# Designing a minibinder against flagellar FliJ

The target is the flagellar protein FliJ from Campylobacterota.

Target sequence: MIKEIHVKQIRIRYIRVLEKFFTRTVSLLKLENFDHELFKKRTLKNYEEMQKAEEIELYSSYMTDVKNFIEKTMQFVNEHSKTFENERAILLKDANLLQKEKKSQSYSKDKHKHKKFNDEY

Starting binder: SEYLTPEERERLIRRTRRNIAFLKRAENWMYFFKNKRILRKLLKGPLKLTPSERATLAATAQMIAEDEAQ

Structure prediction before any mutation:
């Protein structure tokens, strides 16, 4: 029981840091005067912060897709592209799909239950 | 999900330190931070690595092997 509570707390924290990275990345991608060098610098700082959390297995398809988005972002950052224009467009499209995926799960109604939070972990 | 022996843990600590030095020189920051997280875990004394952590070490070993082949 105590070990199960500890494992759940680790998972909640890991999910939280992944979602924080996602939200920050989307905000950076949408900046009015997008600067790809600033984006890469900030994304590296945010990735370092995220990596301080203990990693644990994820069971939600949404959270797995978020993790894949994060790794794709970092792969693009490491490729040193000159302008990052194609990469920015791809990441924004992926982010939109992920945001829709989250909203459809959040707005899904079951006459019997509203257990979205518990089902997502 | 096998528990590490103390000897395996010490070997992995030494290997992960080498990985970090290589990744810093290569400026591969994603794998640099992933390896730093693994080193921190190994130093605290966890007895097993997750499948994701094992995949990170395998990918890093492949990167080093490819670099040495150049």
């Amino acid at each position: 029981m105590i070990k199960e509570i500890h494992v759940k707390q680790i998972r909640i924290r890991y999910i939280r840091v992944l979602e924080k990275f996602f939200t920050r990345t989307v905000s950076l991608l949408k900046l009015e005067n997008f600067d790809h060098e600033l984006f890469k610098k900030r994304t590296l700082k945010n990735y370092e912060e995220m990596q301080k959390a203990e990693e644990i297995e994820l069971y939600s398809s949404y959270m797995t897709d978020v993790k894949n988005f994060i790794e794709k972002t970092m792969q693009f950052v490491n490729e040193h592209s000159k302008t990052f224009e194609n990469e920015r467009a791809i990441l924004l499209k992926d982010a939109n799909l992920l945001q829709k995926e989250k909203k459809s799960q959040s707005y899904s109604k079951d006459k019997h239950k509203h257990k979205k939070f518990n089902d997502e972990y | 999900s096998e528990y590490l022996t103390p000897e395996e843990r010490e070997r992995l600590i030494r290997r992960t330190r080498r990985n970090i030095a290589f990744l810093k020189r290569a400026e591969n920051w994603m794998y640099f931070f992933k390896n730093k997280r693994i080193l921190r875990k190994l130093l605290k004394g966890p007895l097993k690595l997750t499948p994701s952590e094992r995949a990170t070490l395998a990918a890093t070993a492949q990167m080093i092997a490819e670099d040495e082949a150049q």

Nothing here is measured in a lab: every structure and every outcome is a computed prediction.

## The face of binder helix 2

The first candidate changes lysine 34 to arginine and arginine 40 to leucine, and is predicted to underperform the running best, which is the starting design. There, Lys34 forms a salt bridge with target Glu71, and Arg40 hydrogen-bonds to the backbone of target Gln51. Leucine's side chain cannot make that bond, but the candidate has no reliable placement on the target, and neither replacement can be singled out.

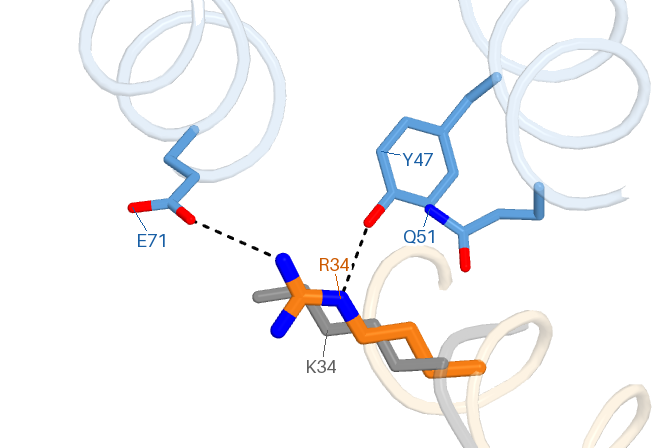
Binder lysine 34 to arginine near target Tyr47, Gln51 and Glu71, with the old side chain gray, the new one orange and target residues blue. Each close-up shows one of several predicted models, with close polar atoms joined by dashes; the description keeps to bonds found in a majority of the models.

The variant changing phenylalanine 33 to methionine and arginine 37 to aspartate is judged far worse in predicted binding. Phe33 packs against target Tyr47, Glu48 and Gln51, while Arg37 hydrogen-bonds to target Gln51 and Ala53 and pairs with Glu55. Aspartate could repel that glutamate, although the new contacts are too uncertain to read.

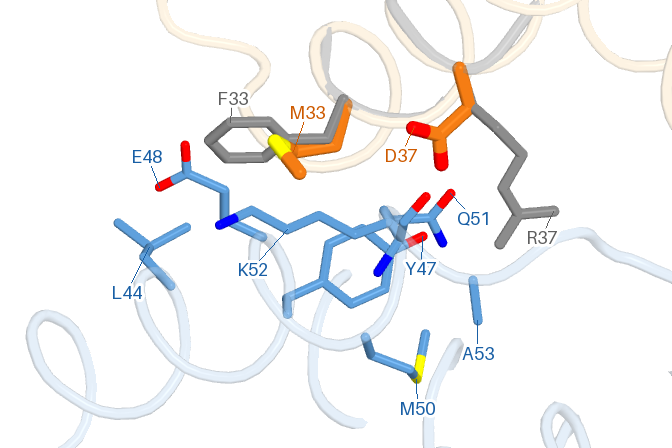
Binder phenylalanine 33 to methionine and arginine 37 to aspartate, laid onto the earlier pose near target Tyr47, Glu48, Gln51 and Ala53.

Methionine 30 to tryptophan: a worse binder, by prediction. The flexible Met30 lies against target Tyr47, Glu71 and Met74. A rigid ring may be harder to seat among the present neighbors, but no dependable pose emerges to confirm it.

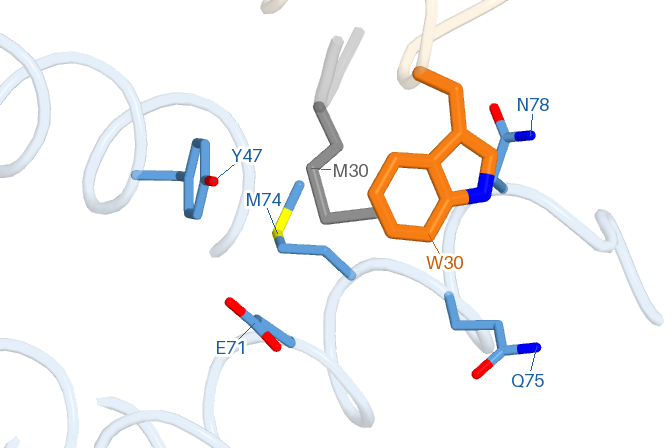
Binder methionine 30 to tryptophan beside target Tyr47, Glu71 and Met74.

Changing phenylalanine 33 to histidine and serine 52 to tyrosine gives a candidate expected to trail the running best. Histidine puts a more polar ring against target Tyr47, and tyrosine is much larger than the serine that hydrogen-bonds to target Glu55 from helix 3. With the pose unresolved, either could be responsible.

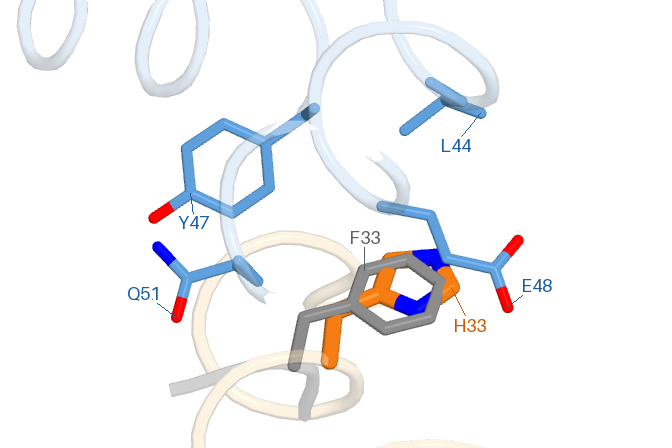
Binder phenylalanine 33 to histidine near target Leu44, Tyr47, Glu48 and Gln51.

The next candidate changes phenylalanine 33 to glutamine and arginine 40 to isoleucine, and its computed binding is far worse. It gives up both a nonpolar ring and the side chain that bonds to the backbone of target Gln51. Both losses plausibly matter, though its position on the target is uncertain.

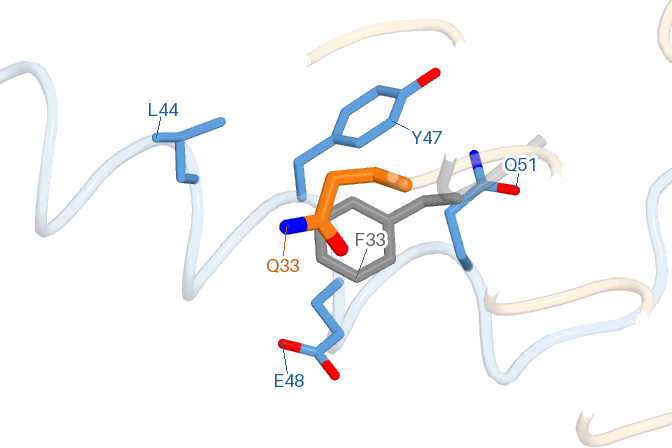
Binder phenylalanine 33 to glutamine near target Leu44, Tyr47, Glu48 and Gln51.

## The patch around target Leu44 and Tyr47

Phenylalanine 33 to leucine: weaker predicted binding. Leucine stays hydrophobic but offers less surface to target Tyr47, Glu48 and Gln51. That may leave the patch underfilled in this design, though there is no trustworthy pose to check.

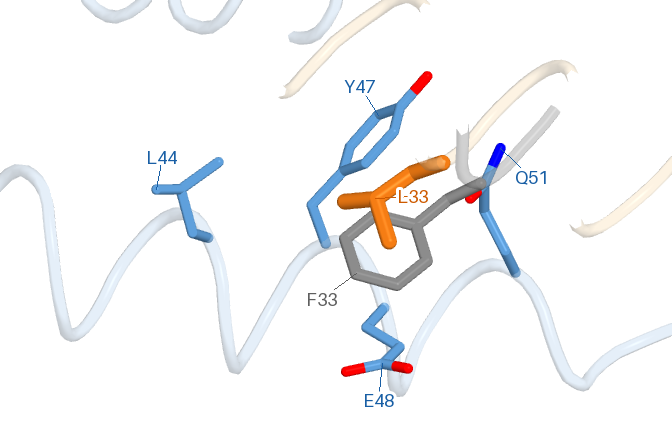
Binder phenylalanine 33 to leucine near target Leu44, Tyr47, Glu48 and Gln51.

The binder bearing both methionine 30 to tryptophan and phenylalanine 33 to leucine is predicted to outperform the running best, and both replacements carry forward. Trp30 hydrogen-bonds to target Tyr47 and packs against it, Met74, Gln75 and Asn78. Leu33 touches target Leu44, Tyr47 and Glu48, and its backbone bonds to Gln51. Binder Lys36 gains a salt bridge with target Glu48, while Lys34 and Arg37 lose theirs, and Arg37 also loses a hydrogen bond to Gln51.

Each replacement is unfavorable alone, so the gain belongs to the pair. Positions 30 and 33 sit about one helical turn apart, and shrinking one may let the larger ring at the other settle in.

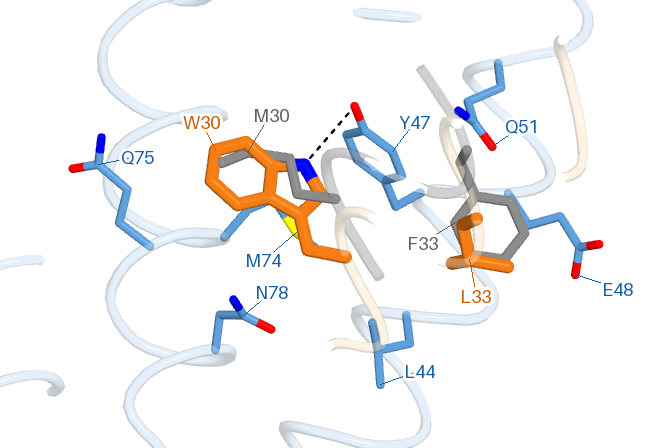
Binder methionine 30 to tryptophan and phenylalanine 33 to leucine among target Leu44, Tyr47, Met74, Gln75 and Asn78.

A variant changing tryptophan 29 to threonine and leucine 33 to serine is judged far worse in modelled binding. Both original side chains pack against target Leu44, and small polar ones probably cannot cover that greasy surface. No clear pose remains.

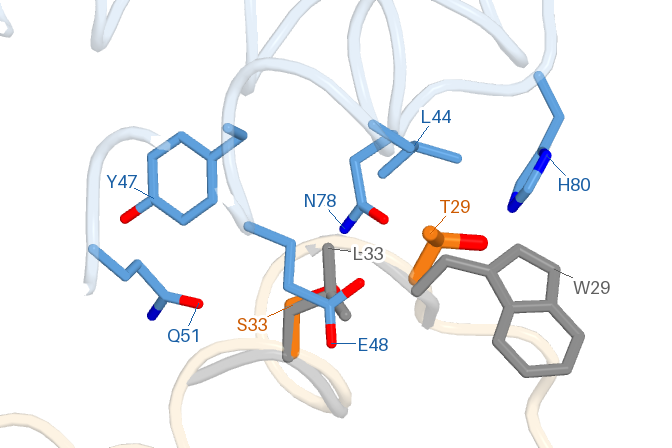
Binder tryptophan 29 to threonine and leucine 33 to serine, laid onto the earlier pose near target Leu44, Tyr47 and Glu48.

## The polar edges and the helices beyond

Glutamate 27 to lysine with serine 52 to aspartate: a far worse binder, by prediction. Glu27, in a loop, bonds to target His80 through its backbone, which lysine could also do. Aspartate brings a negative charge to where Ser52 bonds to target Glu55. Repulsion is plausible, but the pose is uncertain and the two effects cannot be separated.

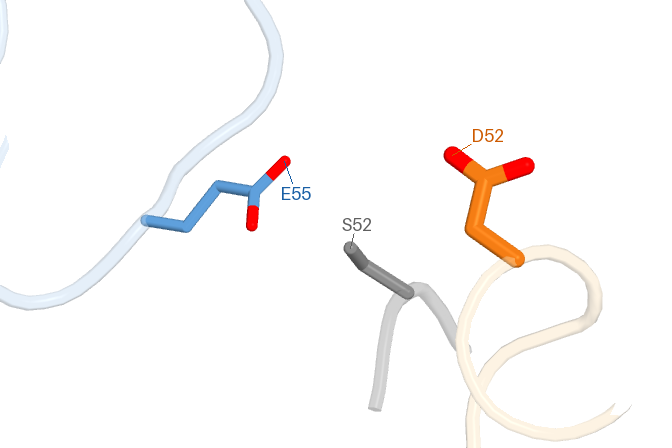
Binder serine 52 to aspartate beside target Glu55.

The binder bearing arginine 37 to asparagine is predicted to outperform the running best by a wide margin, and takes its place. Arg37, already without its salt bridge, packs against target Gln51 and Lys52 and bonds to their backbones. Asn37 keeps only the packing and backbone bond with Gln51, so the gain does not come from extra contacts. A short, neutral amide may hold that bond at less cost in flexibility, with no positive charge beside target Lys52.

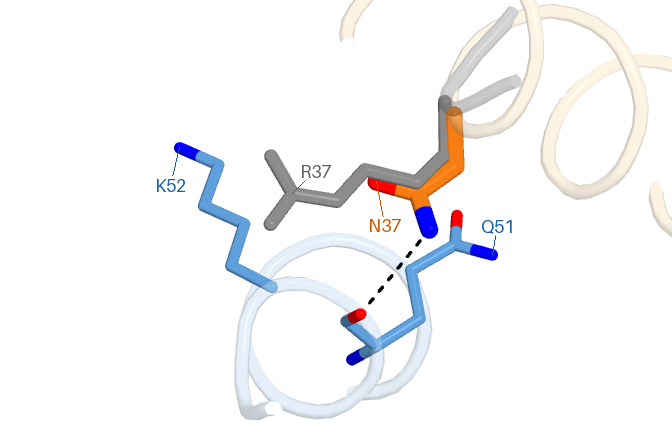
Binder arginine 37 to asparagine beside target Gln51 and Lys52.

A candidate changing threonine 16 to valine and glutamate 53 to aspartate is judged better in predicted binding, and becomes the running best. These positions, in helices 1 and 3, make no consistent contact with the target before or after, so the contacts do not explain the gain.

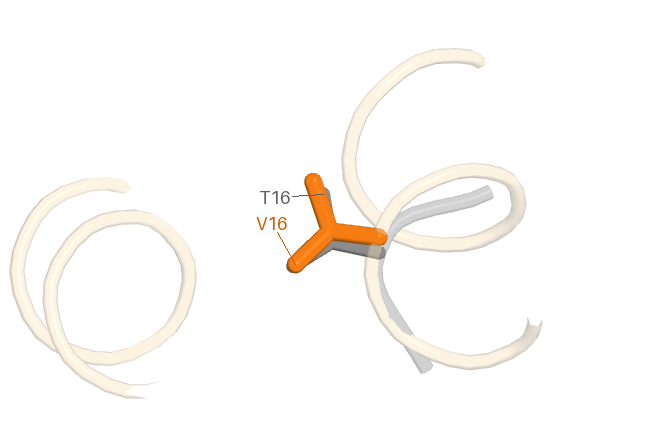
Binder threonine 16 to valine, with no target residue close enough to draw.

## From the binder's loop along the central contacts

Tryptophan 30 to histidine with serine 52 to asparagine: far weaker predicted binding. His30 still packs against target Tyr47, Met74 and Asn78 and gains a hydrogen bond to Glu71, but loses Gln75 and the bonds to Tyr47 and Asn78. Asn52 only grazes target Glu55. Binder Lys34 regains its salt bridge with Glu71, while Asn37 loses its bond to Gln51. The new polar contacts apparently cannot offset what the two replacements give up.

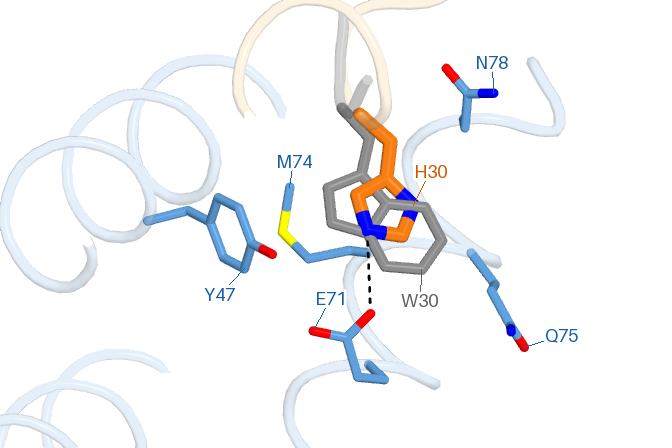
Binder tryptophan 30 to histidine among target Tyr47, Glu71, Met74, Gln75 and Asn78.

With glutamate 27 to histidine and lysine 36 to histidine, the binder is expected to fall far below the running best. Mostly neutral histidine is a poor substitute in Lys36's salt bridge with target Glu48. The backbone bond from position 27 to target His80 might also be disturbed, but the candidate cannot be placed reliably.

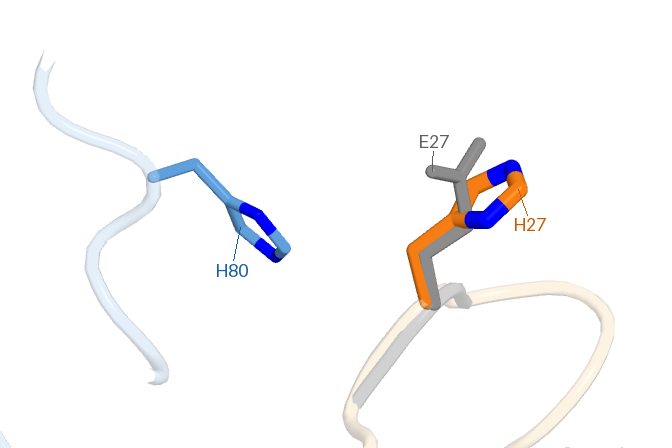
Binder glutamate 27 to histidine, laid onto the earlier pose beside target His80.

The variant returning leucine 33 to phenylalanine is judged far worse in computed binding. Phe33 touches the same target residues, Leu44, Tyr47 and Glu48, and binder Arg40 even gains a bond to the backbone of target Lys52. The contacts alone do not explain the drop, but it fits the idea that Trp30 needs a smaller neighbor.

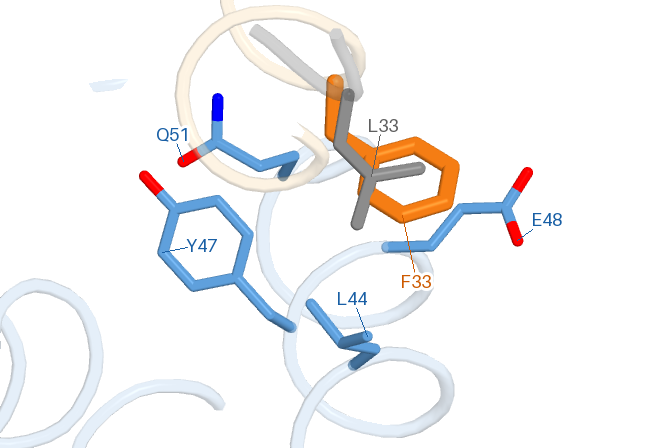
Binder leucine 33 to phenylalanine against target Leu44, Tyr47, Glu48 and Gln51.

Glutamate 10 to alanine with leucine 33 to phenylalanine: a far worse binder, by prediction. Position 10, in helix 1, has no lasting target contact either way. Phe33 now misses target Leu44, and binder Arg40 no longer rests on target Lys52. Phenylalanine alone already brings a large drop, making it the likely cause.

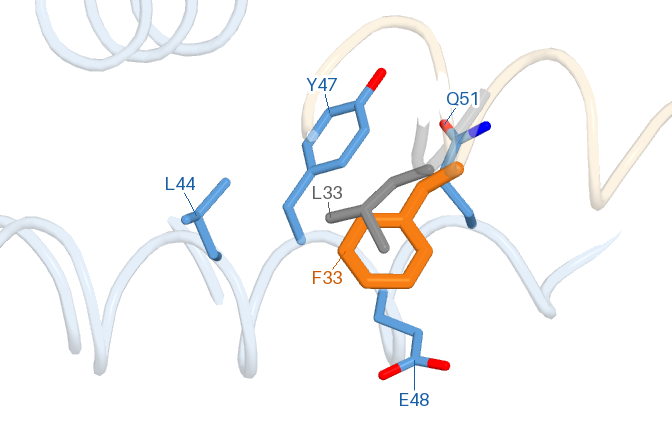
Binder leucine 33 to phenylalanine, in the candidate with Ala10, near target Leu44, Tyr47, Glu48 and Gln51.

The candidate bearing asparagine 28 to histidine and asparagine 37 to leucine is predicted to underperform the running best by a wide margin. Asn28 hydrogen-bonds to target Asn78, and Asn37 to the backbone of target Gln51. Leucine cannot supply its bond, and histidine alters the geometry of the other. Without a credible pose, their shares are unknown.

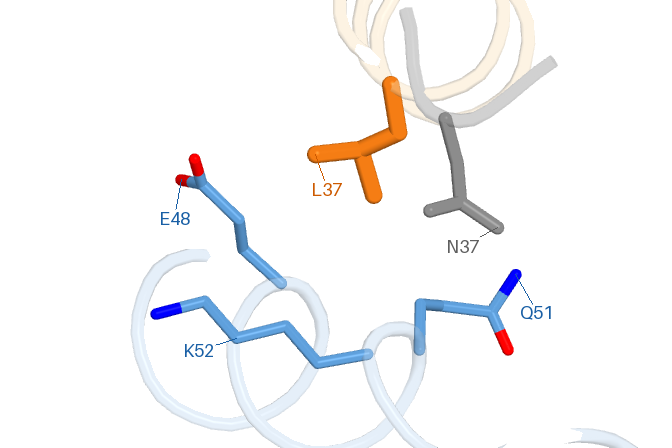
Binder asparagine 37 to leucine near target Glu48, Gln51 and Lys52.

## What the FliJ surface favors

The best design overall carries Val16, Trp30, Leu33, Asn37 and Asp53. It has a confidently modelled interface and is predicted to bind far better than the start.

Final binder: SEYLTPEERERLIRRVRRNIAFLKRAENWWYFLKNKNILRKLLKGPLKLTPSDRATLAATAQMIAEDEAQ

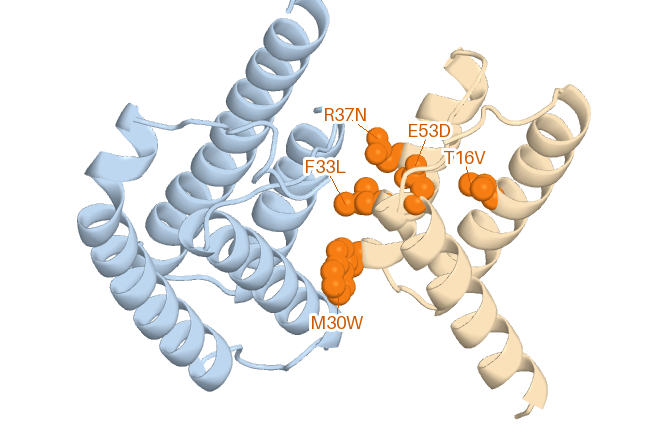
The whole final complex, with the target pale blue, the binder pale orange and side chains that differ from the start as orange spheres.

The predictions favor a hydrophobic center on binder helix 2. Trp30 spreads across target Tyr47, Glu71, Met74, Gln75 and Asn78, while the smaller Leu33 meets Leu44, Tyr47 and Glu48, and Trp29 also covers Leu44. Positions 30 and 33 are best chosen together.

Around that center, they favor a short, neutral hydrogen-bond donor at binder position 37 for the backbone of target Gln51. The best design also keeps positive Lys36 opposite target Glu48, Arg40 against target Lys52, and small, polar Ser52 at target Glu55. In the loop, Asn28 and the backbone of Glu27 bond to target Asn78 and His80. Apart from position 37, these edge positions change only in pairs of replacements, so their individual importance is less certain.

The predictions argue against phenylalanine at 33 beside Trp30. More tentatively, they discourage polar side chains in the hydrophobic center, acidic ones at binder positions 37 and 52, and purely nonpolar ones at 37 and 40.